Editing a nanobody against a plant hexosyltransferase

The binder covers a loop-rich surface of a hexosyltransferase from the Pentapetalae group of flowering plants. The patch includes a proline-rich stretch, a loop bearing methionine and phenylalanine, and a short strand flanked by lysines. Nothing here is measured in a lab: the structures and the effect of every edit are computer predictions.

The target sequence, possibly one domain of the enzyme, is: MNSGKTYTYFSTLPQILPTRYDYVMKADDDVYLRLAPLATSLQPLPRVDLYYGFVIPCPSMNAFVHYMSGMGFILSWDLVEWIGRSNIPANNTYGPEDKLVGQWLNLGNKAKNRFSNKPRMYDYPGTNGRCSHELIPDTIAVHRLKKWEQWVDVLRFFNVTKQLQPSDLYSISFD

The starting nanobody is: EVQLVESGGGVVQPGGSLRLSCVASRIDYKLYLMAWYRQTPGNQRDWLATITSDGYTLYADSVKGRFTVSRDNAKNTVYLQMNSLRPEDTALYYCRDLPYNYWGQGTLVTVSS

Modelled complex:
């Protein structure tokens, strides 16, 4: 278990990035993420005080009582700046890092805007003891892709093996 | 289950104004992160405006400067003030609870002479 990496990541971003962004996302490496649907889903959401993701446990829609899965979550830039400036995150770096982010925001009375993107974010179909369902066309993220066969299945469903192109810097306009 | 109820639609001349309202069907359901959309026949619903519980607002470019979203938390009501209305604003208007994806039935706005 890596302790403190999430704190170090968010606390240093405002110091090292050349420009401000609307949002920052942290995601696991076993996630298939569809950036275009993700960007579209953010369009009607606030640009400040936002905590966006996939609330756990599975039946919960309440990200104030619970927290967003480490699968992938987004913080608006003002929250990233707050993490770097506040003693609350600096003094609370021990424990499961996805849960810690939720705790920091609650203790600081931050992220008054929370959005859980169910059912468009989920665990790969058939994953026991997880938040899974069959693949759907309007998917944003599929988590727990532990085997190459699972990756192939997901890529085939979304037809991504045809017409693949390398991308440059990815930029999304919300105007 | 919660259902949203829009009201205030009607017929208005070009250049006119209307104020739409949105409430929850259940008195115990507190409106939270709310948005307005509109839909013309054969098209997807278009996002217009968002308002947070503490009054932060966000607008689509197509309505910025003409429409104003507001709320009265004591009445648990969200409003859309539409000014300088044009024939292309004719649509069915919906409010939406963004986190829970609740929608209303819509209220029709017709802009014509």
């Amino acid at each position: 278990m890596n302790s403190g990496k999430t704190y170090t990541y968010f606390s240093t971003l405002p110091q090292i990035l050349p420009t401000r962004y609307d949002y920052v996302m942290k995601a696991d490496d076993d996630v298939y993420l569809r950036l275009a649907p993700l960007a579209t889903s953010l369009q009607p959401l606030p640009r400040v005080d936002l905590y966006y993701g996939f609330v756990i446990p599975c039946p919960s829609m309440n990200a104030f009582v619970h927290y967003m899965s480490g699968m992938g979550f987004i913080l608006s830039w003002d929250l990233v700046e707050w993490i770097g400036r506040s003693n609350i995150p600096a003094n609370n770096t021990y424990g499961p890092e996805d849960k810690l982010v939720g705790q920091w925001l609650n203790l600081g009375n931050k992220a008054k805007n929370r959005f859980s993107n169910k059912p468009r974010m989920y665990d790969y179909p058939g994953t026991n003891g997880r938040c899974s369902h069959e693949l759907i066309p309007d998917t944003i993220a599929v988590h727990r892709l532990k085997k190459w066969e699972q990756w192939v299945d997901v890529l085939r469903f979304f037809n991504v093996t045809k017409q693949l192109q390398p991308s440059d810097l990815y930029s999304i306009s919300f105007d | 289950e919660v259902q949203l109820v829009e009201s205030g639609g009607g017929v208005v001349q070009p250049g006119g104004s209307l104020r739409l309202s949105c409430v929850a069907s259940r008195i115990d359901y507190k409106l939270y992160l709310m948005a307005w959309y509109r839909q013309t026949p054969g098209n997807q619903r278009d996002w217009l405006a968002t308002i947070t519980s503490d009054g932060y607002t966000l607008y689509a470019d197509s309505v910025k400067g003409r429409f104003t979203v507001s709320r009265d938390n004591a009445k648990n009501t969200v409003y859309l003030q539409m000014n300088s209305l044009r024939p292309e604003d004719t649509a069915l208007y919906y409010c939406r609870d963004l986190p829970y994806n609740y929608w209303g039935q819509g209220t029709l706005v017709t802009v014509s002479s």

Numbering runs sequentially along each chain, without an antibody scheme. Each variant is compared with the baseline, the best design so far, which is initially the starting nanobody.

Y56F, in the binder's CDR2, makes predicted binding much weaker. The tyrosine packs against target P46 and V48 and hydrogen-bonds to the backbone of R47, whereas the variant cannot be placed reliably on the target. Phenylalanine lacks only the hydroxyl, which suggests that this polar group matters.

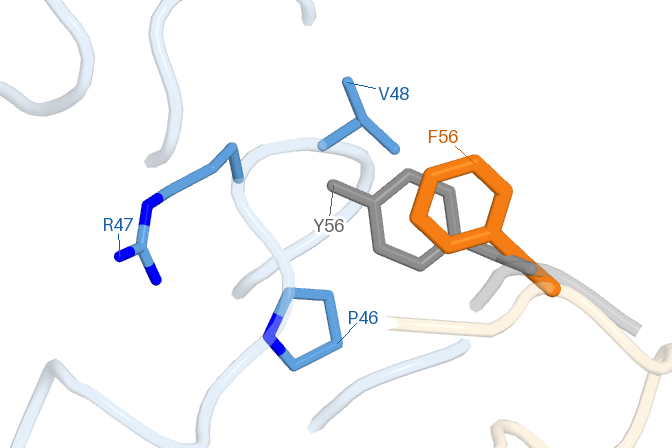
Y56F near target P46, R47 and V48, with the old side chain in gray, the new one in orange and target residues in blue. The close-ups each come from a single predicted structure, whose polar contacts are dashed; the text counts only contacts that most of the models share.

L33F+T50N+L58E also gives much weaker predicted binding. In the baseline, L33 of CDR1 rests on target P46, while in CDR2, T50 hydrogen-bonds to the target's P44 backbone and L58 lies against its R47. The variant has no dependable pose, and the loss cannot be assigned to any one edit.

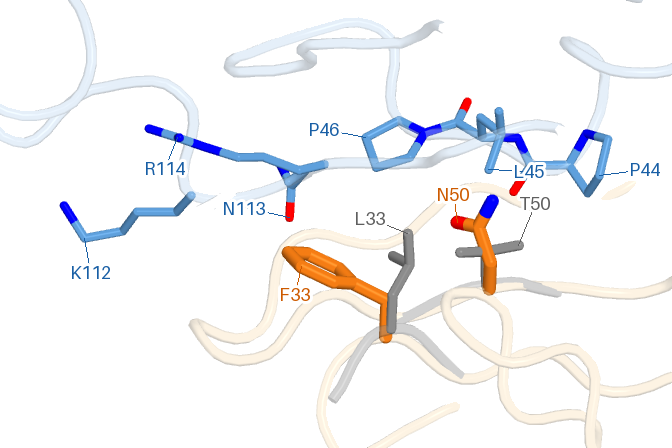
L33F and T50N laid onto the baseline pose, near target P44, P46 and K112.

With Y56I+L58D+L98V, predicted binding falls sharply. The edits remove the ring at target P46, put an acid where leucine meets R47, and shorten the CDR3 leucine that covers target P44 and L45. Lost nonpolar packing is a plausible cause, but there is no trustworthy pose to inspect.

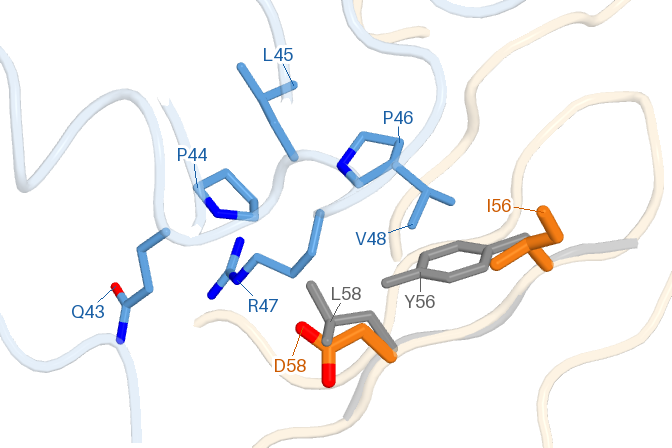
Y56I and L58D laid onto the baseline pose, near target P46, R47 and V48.

T50V alone leaves predicted binding far weaker, again without a reliable pose. Valine has nearly the shape of threonine but carries a methyl in place of the hydroxyl. The hydrogen bond to the target's P44 backbone is therefore the likely loss.

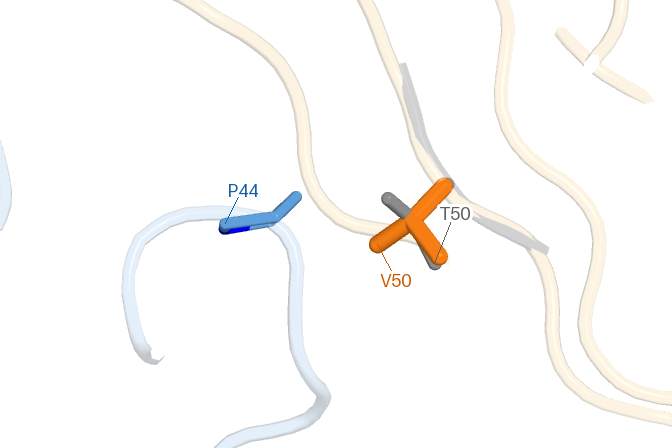
T50V laid onto the baseline pose, beside target P44.

Y32M+T50S+P99T makes predicted binding stronger. In CDR1, methionine keeps the tyrosine's packing on target K112 but gives up F64 and the backbone hydrogen bonds to K112 and R114. Serine preserves the bond to target P44, and position 99 in CDR3 remains at the fringe. Binder L58 gains target L45 and P46, and binder Y100 gains N62, while binder Y56 loses its hold on R47 and V48. No single edit can be credited, and all three enter the baseline.

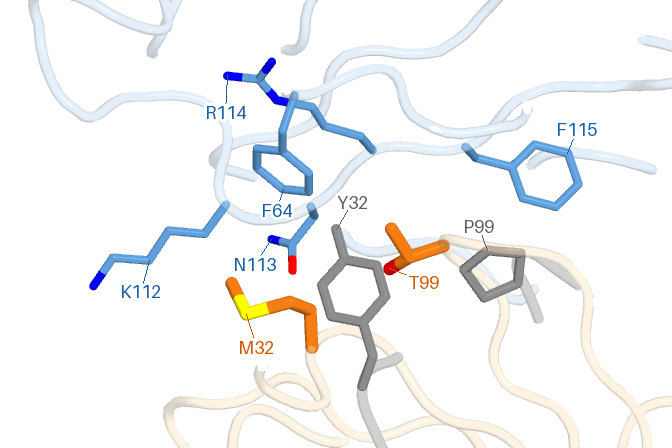
Y32M and P99T near target F64, K112 and R114.

For L33Y+D54E+Y100R, predicted binding is much weaker. The pose shifts, and residue 33 leaves target P46 for L45, R114 and F115. In CDR2, residue 54 loses its salt bridge to target K112, and in CDR3, residue 100 leaves target M61 and N62. The shift also brings binder R96 close to target R120, where like charges may repel.

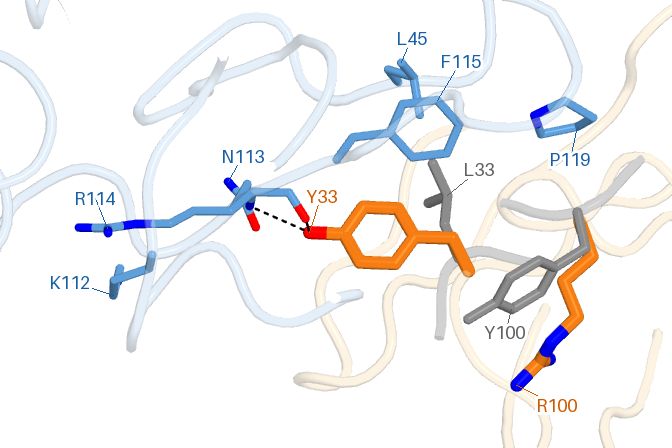
L33Y and Y100R near target L45, R114, F115 and P119, with the old binder laid onto the new pose.

N101D, in CDR3, yields stronger predicted binding. Both side chains only graze target M61 and K118, and the salt bridge from binder D54 to target K112 disappears, so the contacts do not explain the gain. A negative charge near K118 may help at a distance. The edit joins the baseline, in which binder M32 now rests on target F64 and binder L98 on F115.

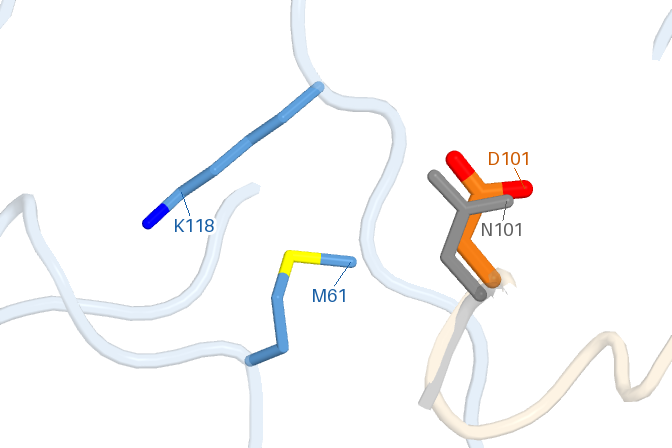
N101D near target M61 and K118.

D101W greatly weakens predicted binding. Tryptophan finds packing on target N117, and the D54 salt bridge returns, but binder T52 loses target P46 and N113, and binder L58 loses P46. The bulky ring may unsettle CDR2 from afar, and it also removes the charge near target K118.

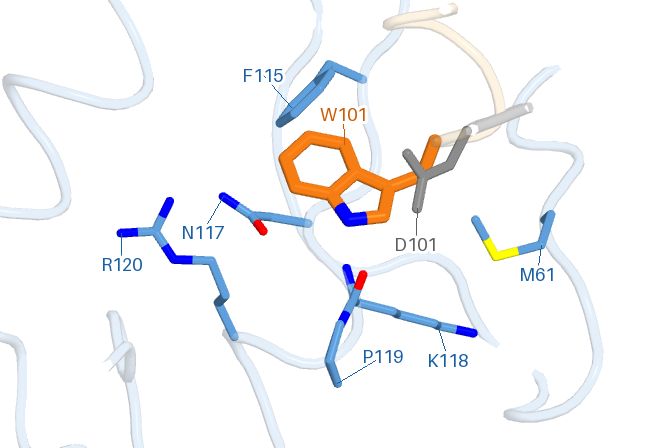
D101W near target M61, N117 and K118.

After S50V, predicted binding is far weaker and no credible pose emerges. Serine's hydrogen bond to the target's P44 backbone cannot be made by valine. Valine has now replaced both threonine and serine with the same result, which points to the hydroxyl they share.

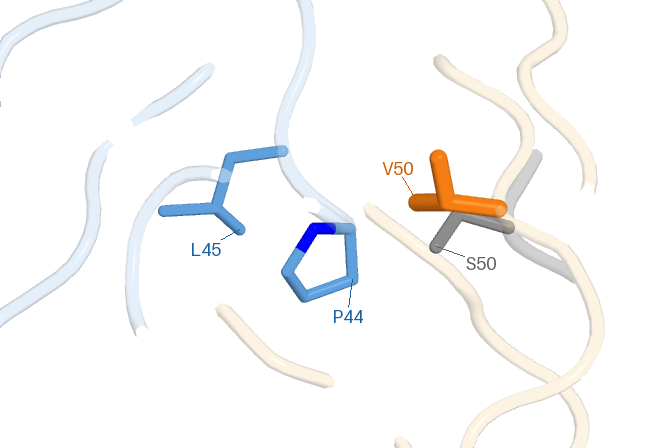
S50V beside target P44 and L45.

T99D brings a large drop in predicted binding. Threonine brushes target M61, F64 and R114, while aspartate stays loosely near M61 and R114 and forms no salt bridge. Elsewhere, binder M32 loses target F64 and binder T52 loses N113, although contacts with R47 and P44 return. The acid may disturb how CDR3 sits.

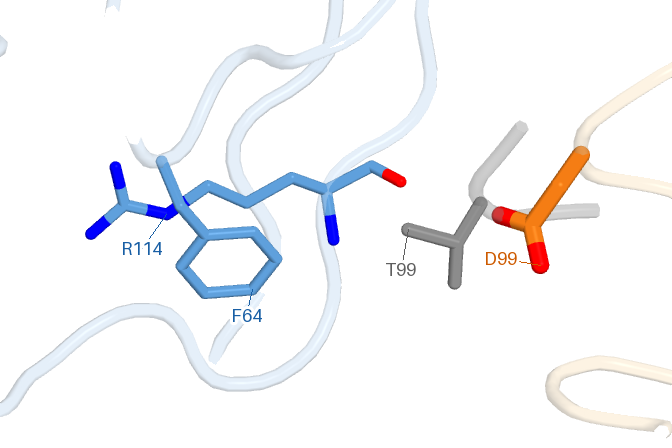
T99D near target F64 and R114.

Predicted binding weakens with Y100D. The tyrosine lies against target M61 and N62, whereas aspartate hardly reaches M61, and binder M32 also slips off target F64. A short, charged side chain seems a poor substitute for a broad ring against methionine.

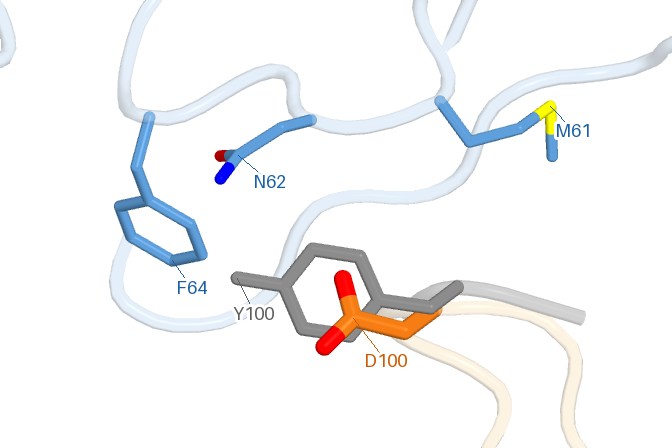
Y100D near target M61, N62 and F64.

Y56H leaves predicted binding about the same, and the baseline keeps its tyrosine. Histidine makes no lasting contact with the target, so the tyrosine's packing on target P46 appears dispensable. Unlike phenylalanine, histidine offers a ring with polar atoms, which may be why it is tolerated.

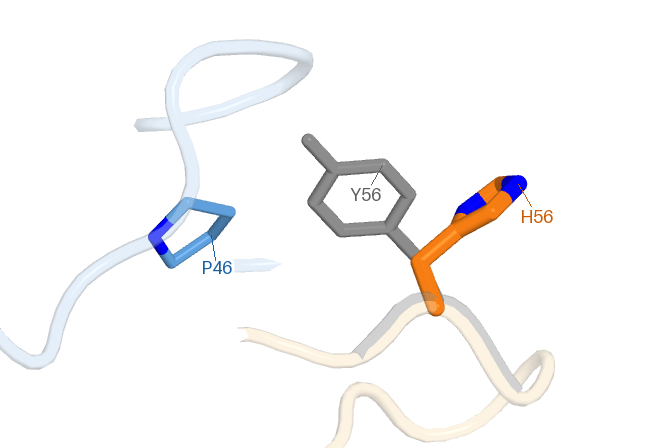
Y56H beside target P46.

The CDR3 variant L98F+T99D+Y100R has weaker predicted binding. Phenylalanine adds target P44 and L45 to the leucine's contact with F115, arginine keeps the packing on target M61 and N62, and residue 99 stays peripheral. These contacts do not account for the decline. T99D is a suspect, although it costs more alone than it does in this combination.

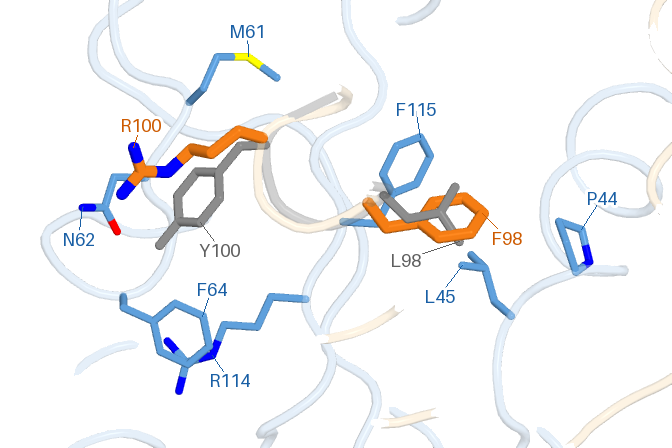
L98F and Y100R near target P44, L45, M61, N62 and F115.

M32S+Y56F+R96Y likewise weakens predicted binding. Residue 32 loses target F64, residue 56 loses P46, and residue 96 in CDR3 loses its faint contact with F115. Binder L98 gains target L45 and binder D101 gains M61, apparently too little to compensate.

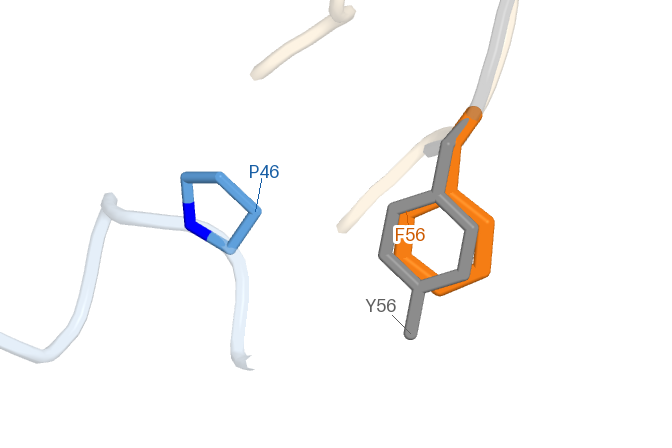
Y56F beside target P46.

With M32Y+S50T+T99S, predicted binding is much weaker. Tyrosine does not recover its original contacts and loses the methionine's packing on target F64. Threonine keeps the bond to target P44 and serine adds one to the R114 backbone, but binder T52 loses N113 and binder L58 loses P46. An extra hydrogen bond does not guarantee a better design.

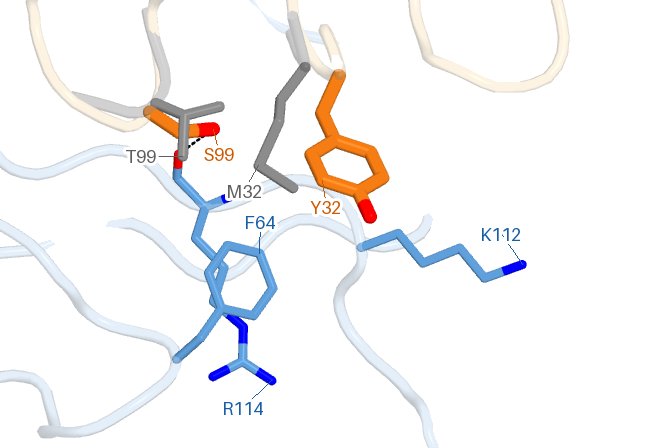
T99S and M32Y near target F64, K112 and R114.

M32E+Y56R+L98Y lowers predicted binding steeply. Glutamate does not keep the methionine's contact with target F64, arginine trades target P46 for V48, and tyrosine adds L45 to F115. An acid is probably ill suited to facing phenylalanine, though its effect is not isolated here.

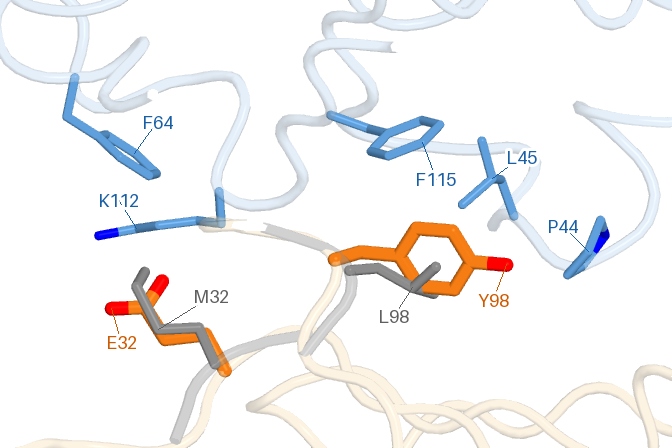
L98Y and M32E near target L45, F64 and F115.

Y56F on the current baseline gives much weaker predicted binding. The ring loses target P46, and binder T52 loses N113. Histidine gives up P46 at no evident cost, so the missing polar group is again the likelier cause, although the contacts reveal no partner for it in this baseline.

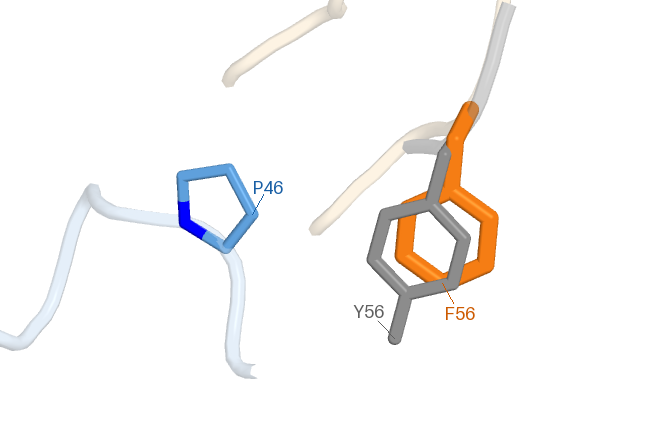
Y56F beside target P46.

The best design overall carries Y32M+T50S+P99T+N101D. Its modelled interface is confident, and its predicted binding is stronger than that of the starting nanobody.

Its sequence is: EVQLVESGGGVVQPGGSLRLSCVASRIDYKLMLMAWYRQTPGNQRDWLASITSDGYTLYADSVKGRFTVSRDNAKNTVYLQMNSLRPEDTALYYCRDLTYDYWGQGTLVTVSS

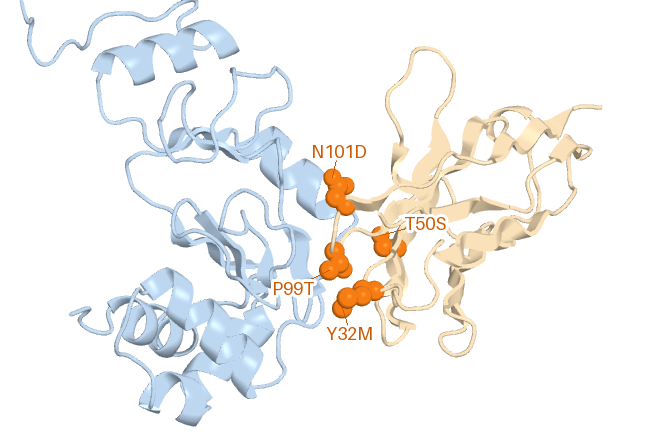
The final complex, with the target in pale blue, the binder in pale orange and the side chains that differ from the start as orange spheres.

The predictions favor a binder that covers the target's Q43 to P46 stretch with largely nonpolar packing from L33, framework W47, T52, Y56 and L58, with T52 also reaching target N113. Within this patch, binder position 50 calls for a small hydroxyl side chain to bond with the target's P44 backbone, and position 56 for a ring with a polar group, either tyrosine or histidine.

Across the rest of the surface, the predictions favor a large side chain such as Y100 on target M61 and N62, with nonpolar M32 on target F64 and L98 on F115, although the last two are never edited alone. Aspartate is preferred at binder position 101, near target K118. They disfavor valine at binder position 50, phenylalanine at 56, aspartate at 99 or 100, and tryptophan at 101.